The starting design is an antibody Fv modelled against an archaeal DUF4382 domain-containing protein.

Target: MRPENVTLTSLVMNISSVRVHRTGALNLTGEWITLNDTPRTLDIFQLNSITQLSSRSLPEGTINVVRIDVASVTANGSVNLIVPPGHLQAEPNAQVIGGMTTSIVVMPHVVCTGNGKFLLTPDLTASSMTSKD

Starting design: VH: DVQLQESGPSLVKPSQTLSLTCSVTGDARRIYKLSWIRKFPGNRLEYMGYVTTDGETLYNPSLKSRISITRDTSKNQYYLDLNSVTTEDTATYYCANYRLSYWGQGTLVTVSA VL: DIVLTQSPATLSVTPGNSVSLSCRASQSVSYDLHWYQQKSHESPRLLIKFAVVRESGIPSRFSGSGSGTDFTLSINSVETEDFGMYFCQQRATELYTFGGGTKLEIK

This is the structural model for those sequences.
């Protein structure tokens, strides 16, 4: 049984891929695009600044889903962490515009469930901005 | 923001096909997966199924032989067809997004002779 | 299908008092249990997601608890605008299911 007053100090994510869903500028036909399928391990608590997961040139359109496929998530050993299966996801409304760079920043969320457990929610928070190249 | 609006006939005769339209306005490109849900008299909710912008579908097995969910990407519209209706299909029909966080206002369809 | 059983079917309360609504799942849904409010002539409104996370814009008097098969929606100090139907819904499978609902009405 884990201690009731446990502090979360480490969250190691094994990311298997980053995918986005794009709709075209002129129609609603969508497609999934893999931005990166090279596995990566990050400790969210060791990050000093925004860490780039992927960067890729895309056709013009709207990114309406960002999906981070997660192989595993491990907290510091005294923490009882509930991890949803499969992936973390955000639904931004980010525009891909020719000659510009669109940045989508995602943040994972961990909540305390009130009985000494922590839940990593499958919902990411996302923000986006567009700047000239 | 996304807005969803159901439309279609309010009265359908038994054995006919119930056909409804969900029109998406606002940020229509936010919709990846469009769901249909109905609420029967007596407040029971039933998830009917979905269609994605890629054309993939999932149908409630209880409706599988009678239901079709389709889309027209040029019109930002999604469609529900329910064949061979009976009075037990009388319900308020809703469309909603994937996470059921945006709902249309609903449309009451009565199936009556 | 995952069956969600809500109780009580009807709950009468005087405004200002607190209430708890129950949802029980036929098999574990972990935290993938969500709560909706539906007032007369309105569409369902998402209140609580993932059993415990309040949706943006939902008043703090609403809270959720539980996991696995037993879940509770709590309303602290019920207000007159809270009367209506409350439904739980699971997303543990692609075939979403809903509970039968609890009607919250004025005592």
């Amino acid at each position: 049984m884990r201690p009731e007053n446990v502090t979360l100090t480490s969250l190691v994510m094994n990311i298997s891929s980053v995918r986005v869903h794009r709709t075209g500028a002129l129609n609603l036909t969508g497609e999934w695009i893999t931005l990166n399928d090279t596995p990566r391990t990050l400790d969210i608590f060791q990050l000093n600044s925004i860490t780039q997961l992927s960067s890729r040139s895309l056709p013009e359109g709207t990114i309406n889903v960002v999906r981070i496929d997660v192989a595993s998530v491990t907290a510091n050993g005294s923490v009882n962490l509930i991890v949803p299966p499969g992936h973390l996801q955000a639904e931004p409304n980010a525009q891909v515009i020719g000659g510009m760079t669109t940045s989508i920043v995602v943040m994972p969320h961990v909540v305390c469930t009130g009985n000494g457990k922590f839940l990593l929610t499958p919902d990411l928070t996302a923000s986006s901005m567009t700047s000239k190249d | 923001d996304v807005q969803l609006q159901e439309s279609g006939p309010s009265l359908v005769k038994p054995s006919q096909t119930l056909s409804l339209t969900c029109s998406v306005t606002g940020d229509a490109r936010r919709i990846y997966k469009l769901s249909w849900i109905r609420k029967f008299p007596g407040n029971r909710l039933e998830y009917m199924g979905y269609v994605t912008t890629d054309g993939e579908t999932l149908y409630n097995p209880s409706l599988k032989s009678r239901i079709s969910i389709t889309r027209d990407t040029s019109k930002n519209q999604y469609y529900l067809d329910l064949n061979s209706v009976t009075t037990e299909d009388t319900a308020t029909y809703y469309c909603a997004n994937y996470r059921l966080s945006y709902w249309g206002q609903g449309t009451l369809v009565t199936v009556s002779a | 299908d995952i069956v969600l059983t809500q109780s009580p079917a009807t709950l009468s309360v005087t405004p200002g008092n607190s209430v708890s609504l129950s949802c029980r799942a036929s098999q574990s849904v972990s935290y993938d249990l969500h709560w909706y409010q539906q007032k007369s002539h309105e569409s369902p409104r998402l209140l609580i997601k993932f059993a415990v996370v309040r949706e943006s814009g939902i008043p703090s008097r609403f809270s959720g608890s539980g996991s696995g098969t037993d879940f509770t929606l709590s309303i602290n100090s019920v207000e007159t605008e809270d009367f209506g139907m409350y439904f739980c819904q699971q997303r543990a499978t692609e075939l979403y299911t809903f509970g039968g609902g609890t009607k919250l009405e004025i005592k």

H: and L: mark the binder's heavy and light chains, each numbered sequentially, and target residues carry no prefix. Every structure here is predicted, and every shift in binding comes from computation rather than measurement.

In CDR-H1, H:Y32 rests against H21, W32 and V65 on the target's strands, hydrogen bonding to W32, while H:R29 and H:R30 reach L28, T62, N64 and N93. In CDR-H3, H:R99 forms salt bridges with the loop residues E91 and D123. On the light chain, L:Y31 lies against I82, T113 and L119, L:F50 meets P122 and D123, and L:K49 pairs with D123.

## Design 1: L:Y31L

Set against the starting design, L:Y31L is predicted to bind less well. The CDR-L1 tyrosine covers I82, T113 and L119, whereas the leucine cannot be placed reliably. Leucine is hydrophobic too, but may be too short to span this patch. The tyrosine stays.

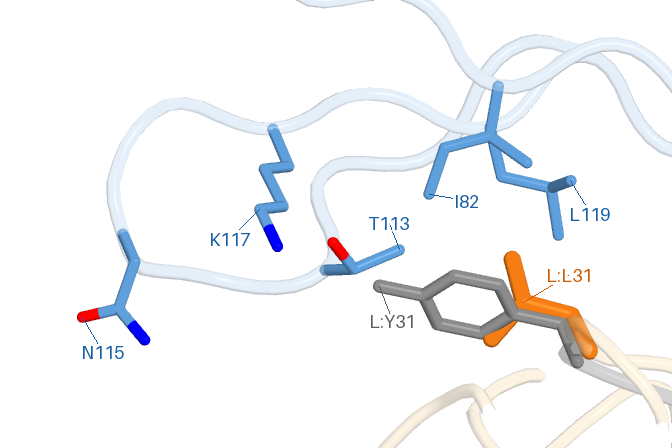
L:Y31L near I82, T113 and L119, with the old side chain gray, the new one orange and target residues blue. Each close-up shows one of several predicted models, with close polar atoms joined by dashes; the discussion ignores those that don't recur across predictions.

## Design 2: L:Y31I

Built into the starting design, L:Y31I loosens predicted binding. Isoleucine branches close to the backbone and offers no flat ring, which probably suits this surface poorly, though its modelled position is uncertain. The starting design remains the best so far.

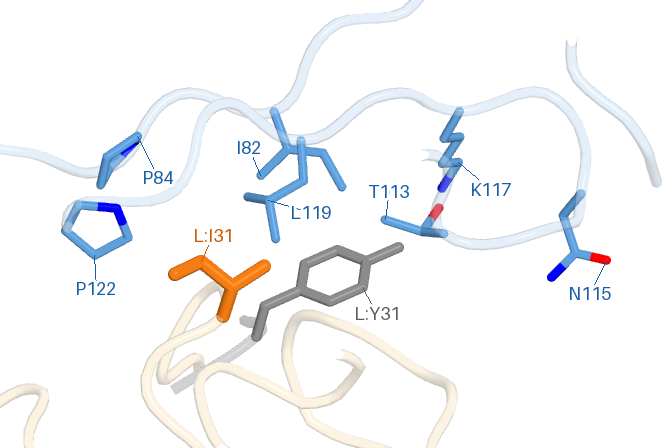
L:Y31I beside I82, T113, L119 and P122.

## Design 3: H:D54P and L:D32Y

With H:D54P and L:D32Y together, modelled binding drops. H:D54 in CDR-H2 only grazes H21, G30, E31 and W32, and L:D32 in CDR-L1 has no stable target contact. Neither replacement is placed with confidence, so the contacts cannot say which is responsible. Both are dropped.

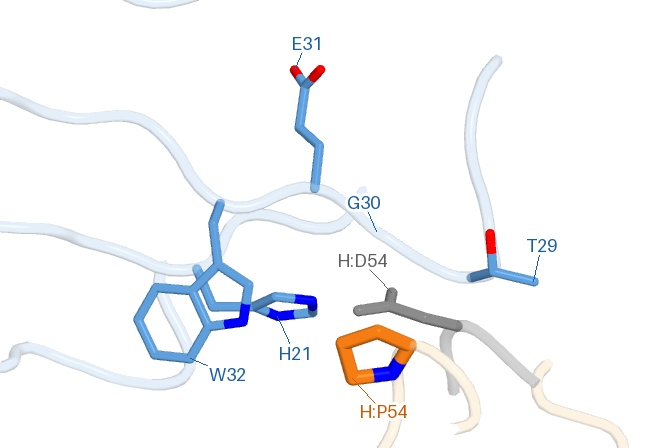
H:D54P, with H21, G30, E31 and W32.

## Design 4: H:Y98N

H:Y98N yields a tighter predicted binder. The CDR-H3 tyrosine merely brushes Q89, while the smaller asparagine hydrogen bonds to E91. An amide is a good donor for a carboxylate, and that gain seems to outweigh the loss of H:Y32's hydrogen bond to W32. This becomes the best design so far.

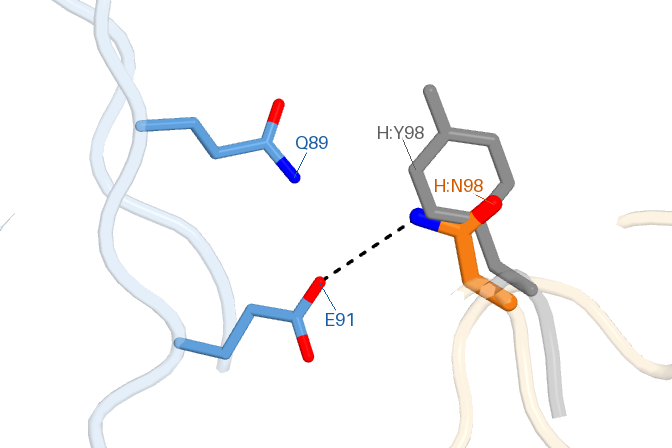
H:Y98N next to Q89 and E91.

## Design 5: L:D32Y

The computed outcome of L:D32Y, now on its own, is a large loss. The aspartate has no lasting target contact and the tyrosine's position is unresolved, so the contacts offer no explanation. A bulky ring might crowd the neighboring residues. The aspartate is kept.

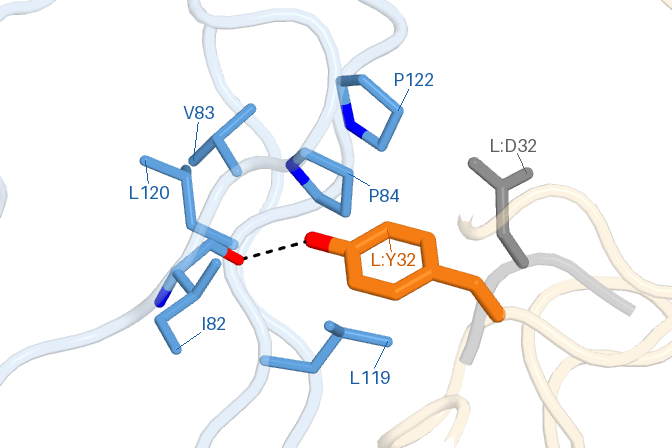
L:D32Y near I82, P84, L119 and P122.

## Design 6: L:Y31F

With L:Y31F present, the binder's hold is expected to loosen. Phenylalanine keeps the contacts with I82 and L119 but loses T113. Only the hydroxyl is missing, which suggests that the ring serves the hydrophobic pair while tyrosine's polar tip extends the fit to the threonine. The change is discarded.

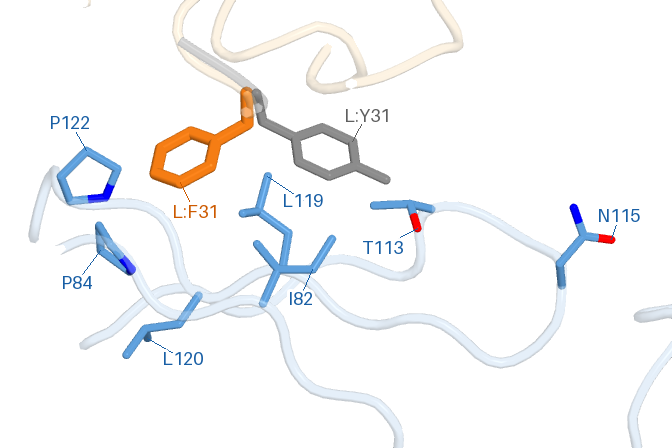
L:Y31F among I82, T113 and L119.

## Design 7: H:Y32Q

Compared with the best design so far, H:Y32Q is predicted to bind far less well. The tyrosine nestles against H21, W32 and V65, while the glutamine has no dependable placement. A flexible polar chain is probably a poor substitute for a ring on this aromatic and hydrophobic surface. H:Y32 stays.

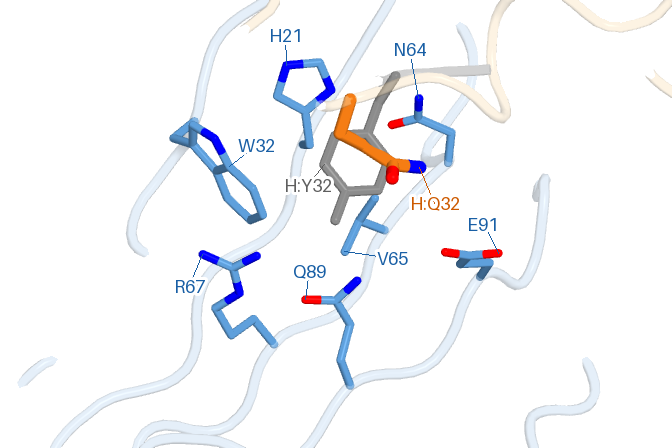
H:Y32Q facing H21, W32 and V65.

## Design 8: H:R30S and H:N98R

Introduced together, H:R30S and H:N98R tighten predicted binding. Serine touches N93 just as the arginine did. At H:98, the hydrogen bond to E91 gives way to close packing against E91 and salt bridges with both E91 and D123.

Elsewhere, L:R91 gains a salt bridge with D123 and H:D54 settles against H21, while hydrogen bonds from H:R29 to N64 and from H:T53 to H21 disappear. Positive charge beside the acidic pair is a plausible explanation, but this design cannot separate the two changes. Both carry forward.

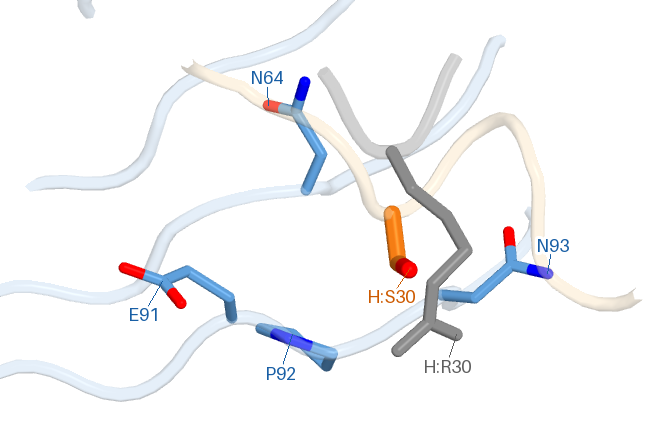
H:R30S near N64, E91 and N93.

## Design 9: L:Y31L

When L:Y31L is tried on this new background, modelled binding falls sharply. The tyrosine still spans I82, T113 and L119, and leucine again finds no clear position. The new heavy-chain contacts apparently cannot compensate, and the change is left out.

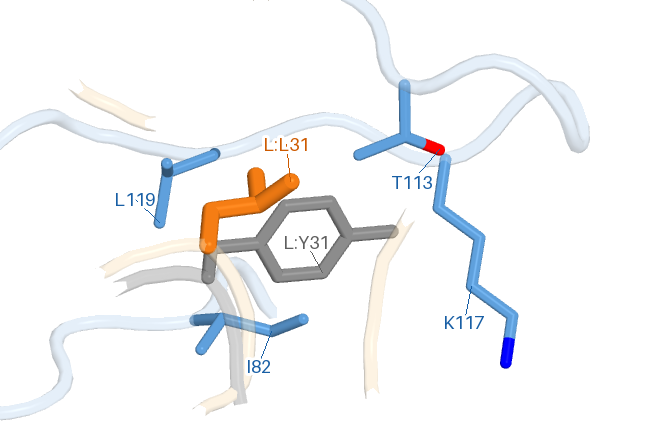
L:Y31L, with I82, T113, K117 and L119.

## Design 10: H:S30I and L:Y31L

H:S30I and L:Y31L yield a much looser predicted binder. The old side chains touch N93 and the I82 patch, respectively, and neither new one can be located reliably. The leucine causes a large loss by itself, so this says little about the isoleucine. Neither is kept.

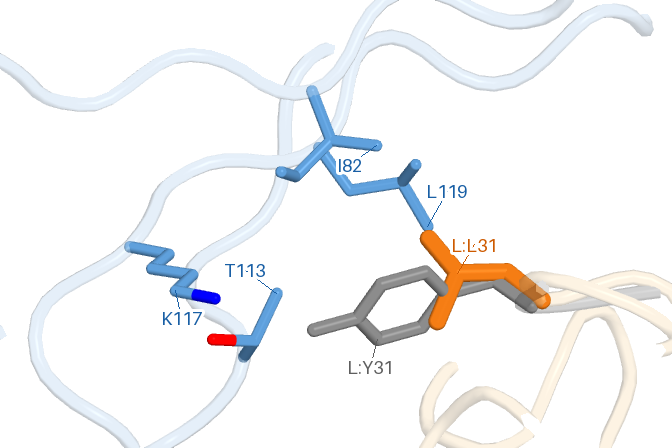
L:Y31L laid onto the earlier design's pose, near I82, T113 and L119.

## Design 11: H:D27N and H:R98F

The predicted result of H:D27N with H:R98F is a loss. In CDR-H1, asparagine keeps the aspartate's contact with N93 and adds a hydrogen bond to it. Phenylalanine, however, gives up the salt bridges with E91 and D123 and only skims Q89 and E91, while H:D54 stops resting against H21. The missing charge is the likelier cause, although the changes are not isolated. Both are set aside.

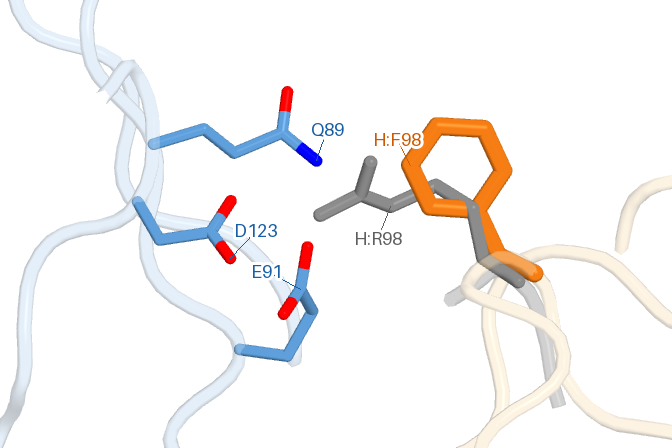
H:R98F beside Q89, E91 and D123.

## Design 12: H:S30D

With H:S30D in place, the binder's hold is expected to tighten. Where serine touched the loop residue N93, aspartate lies against T23, T62 and N64 on the strands. It hydrogen bonds to T23, whose hydroxyl suits a carboxylate, and makes a backbone hydrogen bond with N64.

H:T53 also gains hydrogen bonds to H21 and N64 and a contact with T23. In exchange, H:R29 loses T62, H:I31 loses its backbone bond to N64, and H:D54 loses its bond to H21. The rearranged polar network appears to fit better, and this is now the best design so far.

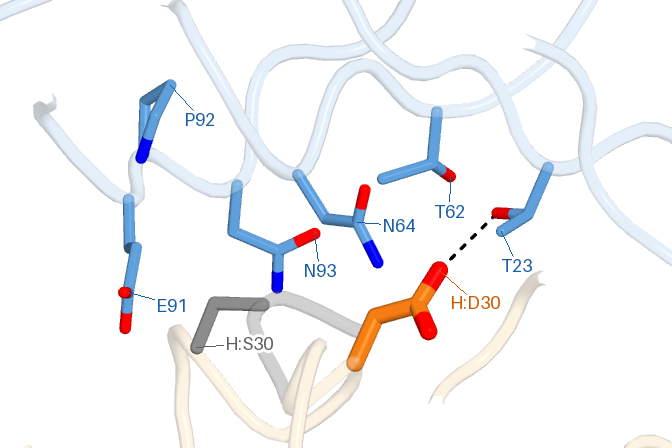
H:S30D, with T23, T62, N64 and N93.

## Design 13: H:Y32F

Set against the best design so far, H:Y32F is about equal in predicted binding. Phenylalanine meets H21, W32 and V65 just as tyrosine does. Given the earlier glutamine result, the ring seems to matter here and the hydroxyl much less. With no gain, the tyrosine stays.

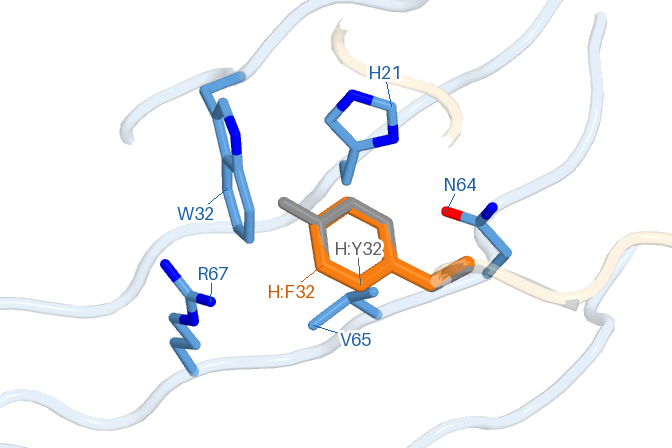
H:Y32F against H21, W32 and V65.

## Design 14: L:Y31L

Added to the design carrying H:D30, L:Y31L greatly weakens predicted binding. Once more, tyrosine's coverage of I82, T113 and L119 gives way to a leucine of uncertain position. The preference for tyrosine persists as the heavy chain evolves, and L:Y31 is retained.

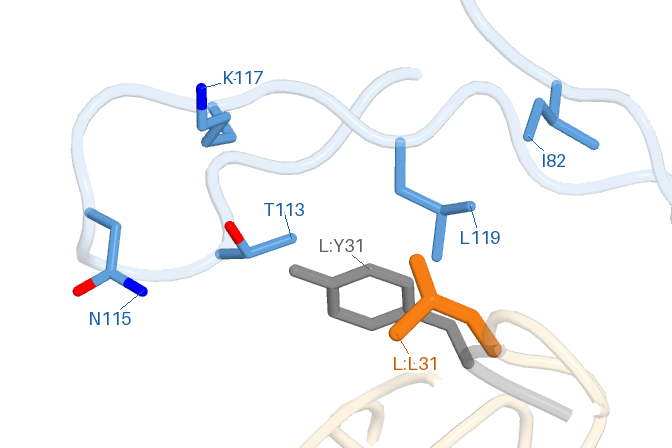
L:Y31L near I82, T113, N115 and L119.

## Design 15: H:R98Y

With H:R98Y, modelled binding drops steeply. Restoring the original tyrosine trades the salt bridges with E91 and D123 for glancing contact with Q89 and E91. H:R99 picks up a salt bridge with E91, but H:T53 loses its hold on T23 and N64, and H:D54 no longer leans on H21. This single change supports the idea that the acidic pair favors arginine over a ring, so H:R98 stays.

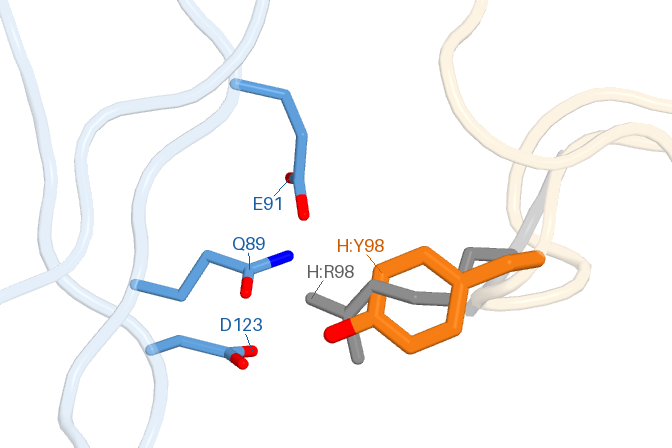
H:R98Y next to Q89, E91 and D123.

## Design 16: H:D30I and H:Y32F

H:D30I and H:Y32F yield a far weaker predicted binder. Phenylalanine preserves the contacts with H21, W32 and V65, but isoleucine abandons T23, T62 and N64 for N93. H:T53 loses its contact with T23 and its hydrogen bonds to G30 and N64. New hydrogen bonds from H:D27 to N93 and from H:R29 to T62 do not make up for this.

Since H:Y32F alone makes little difference, the loss points to isoleucine, whose side chain cannot hydrogen bond to T23. Neither change is kept.

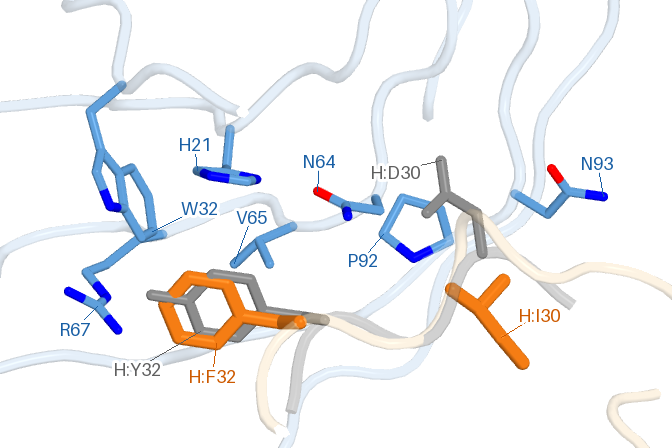
H:Y32F and H:D30I, with H21, W32, N64, V65 and N93.

## What the target wants

The best design overall is design 12, which differs from the start by H:R30D and H:Y98R. It is predicted to bind far better, with moderate confidence in the modelled interface.

Final design: VH: DVQLQESGPSLVKPSQTLSLTCSVTGDARDIYKLSWIRKFPGNRLEYMGYVTTDGETLYNPSLKSRISITRDTSKNQYYLDLNSVTTEDTATYYCANRRLSYWGQGTLVTVSA VL: DIVLTQSPATLSVTPGNSVSLSCRASQSVSYDLHWYQQKSHESPRLLIKFAVVRESGIPSRFSGSGSGTDFTLSINSVETEDFGMYFCQQRATELYTFGGGTKLEIK

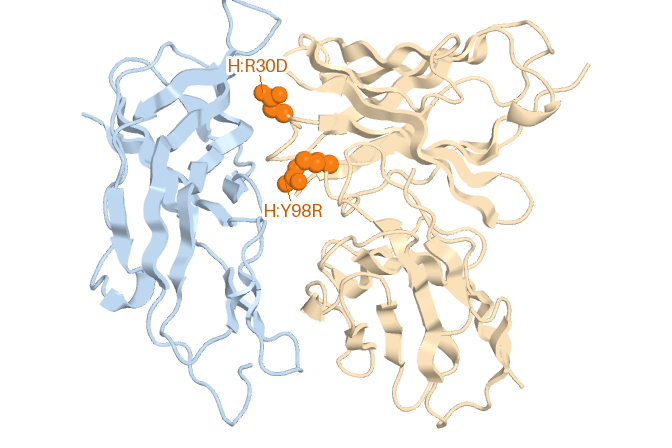
The final complex, with the target pale blue, the binder pale orange and the side chains that differ from the start as orange spheres.

The predictions favor positive charge facing E91 and D123, supplied by H:R98 with support from H:R99 and L:R91. They favor aspartate at H:30, which joins H:T53 in hydrogen bonding to the polar surface around T23 and N64. They also favor two aromatic anchors: tyrosine or phenylalanine at H:32 against H21, W32 and V65, and specifically tyrosine at L:31 across I82, T113 and L119.

The substitutions to avoid, on these predictions, are leucine, isoleucine or phenylalanine at L:31, glutamine at H:32, an aromatic ring at H:98 and probably isoleucine at H:30. Tyrosine at L:32 is also disfavored, even though the aspartate there has no steady contact with the target.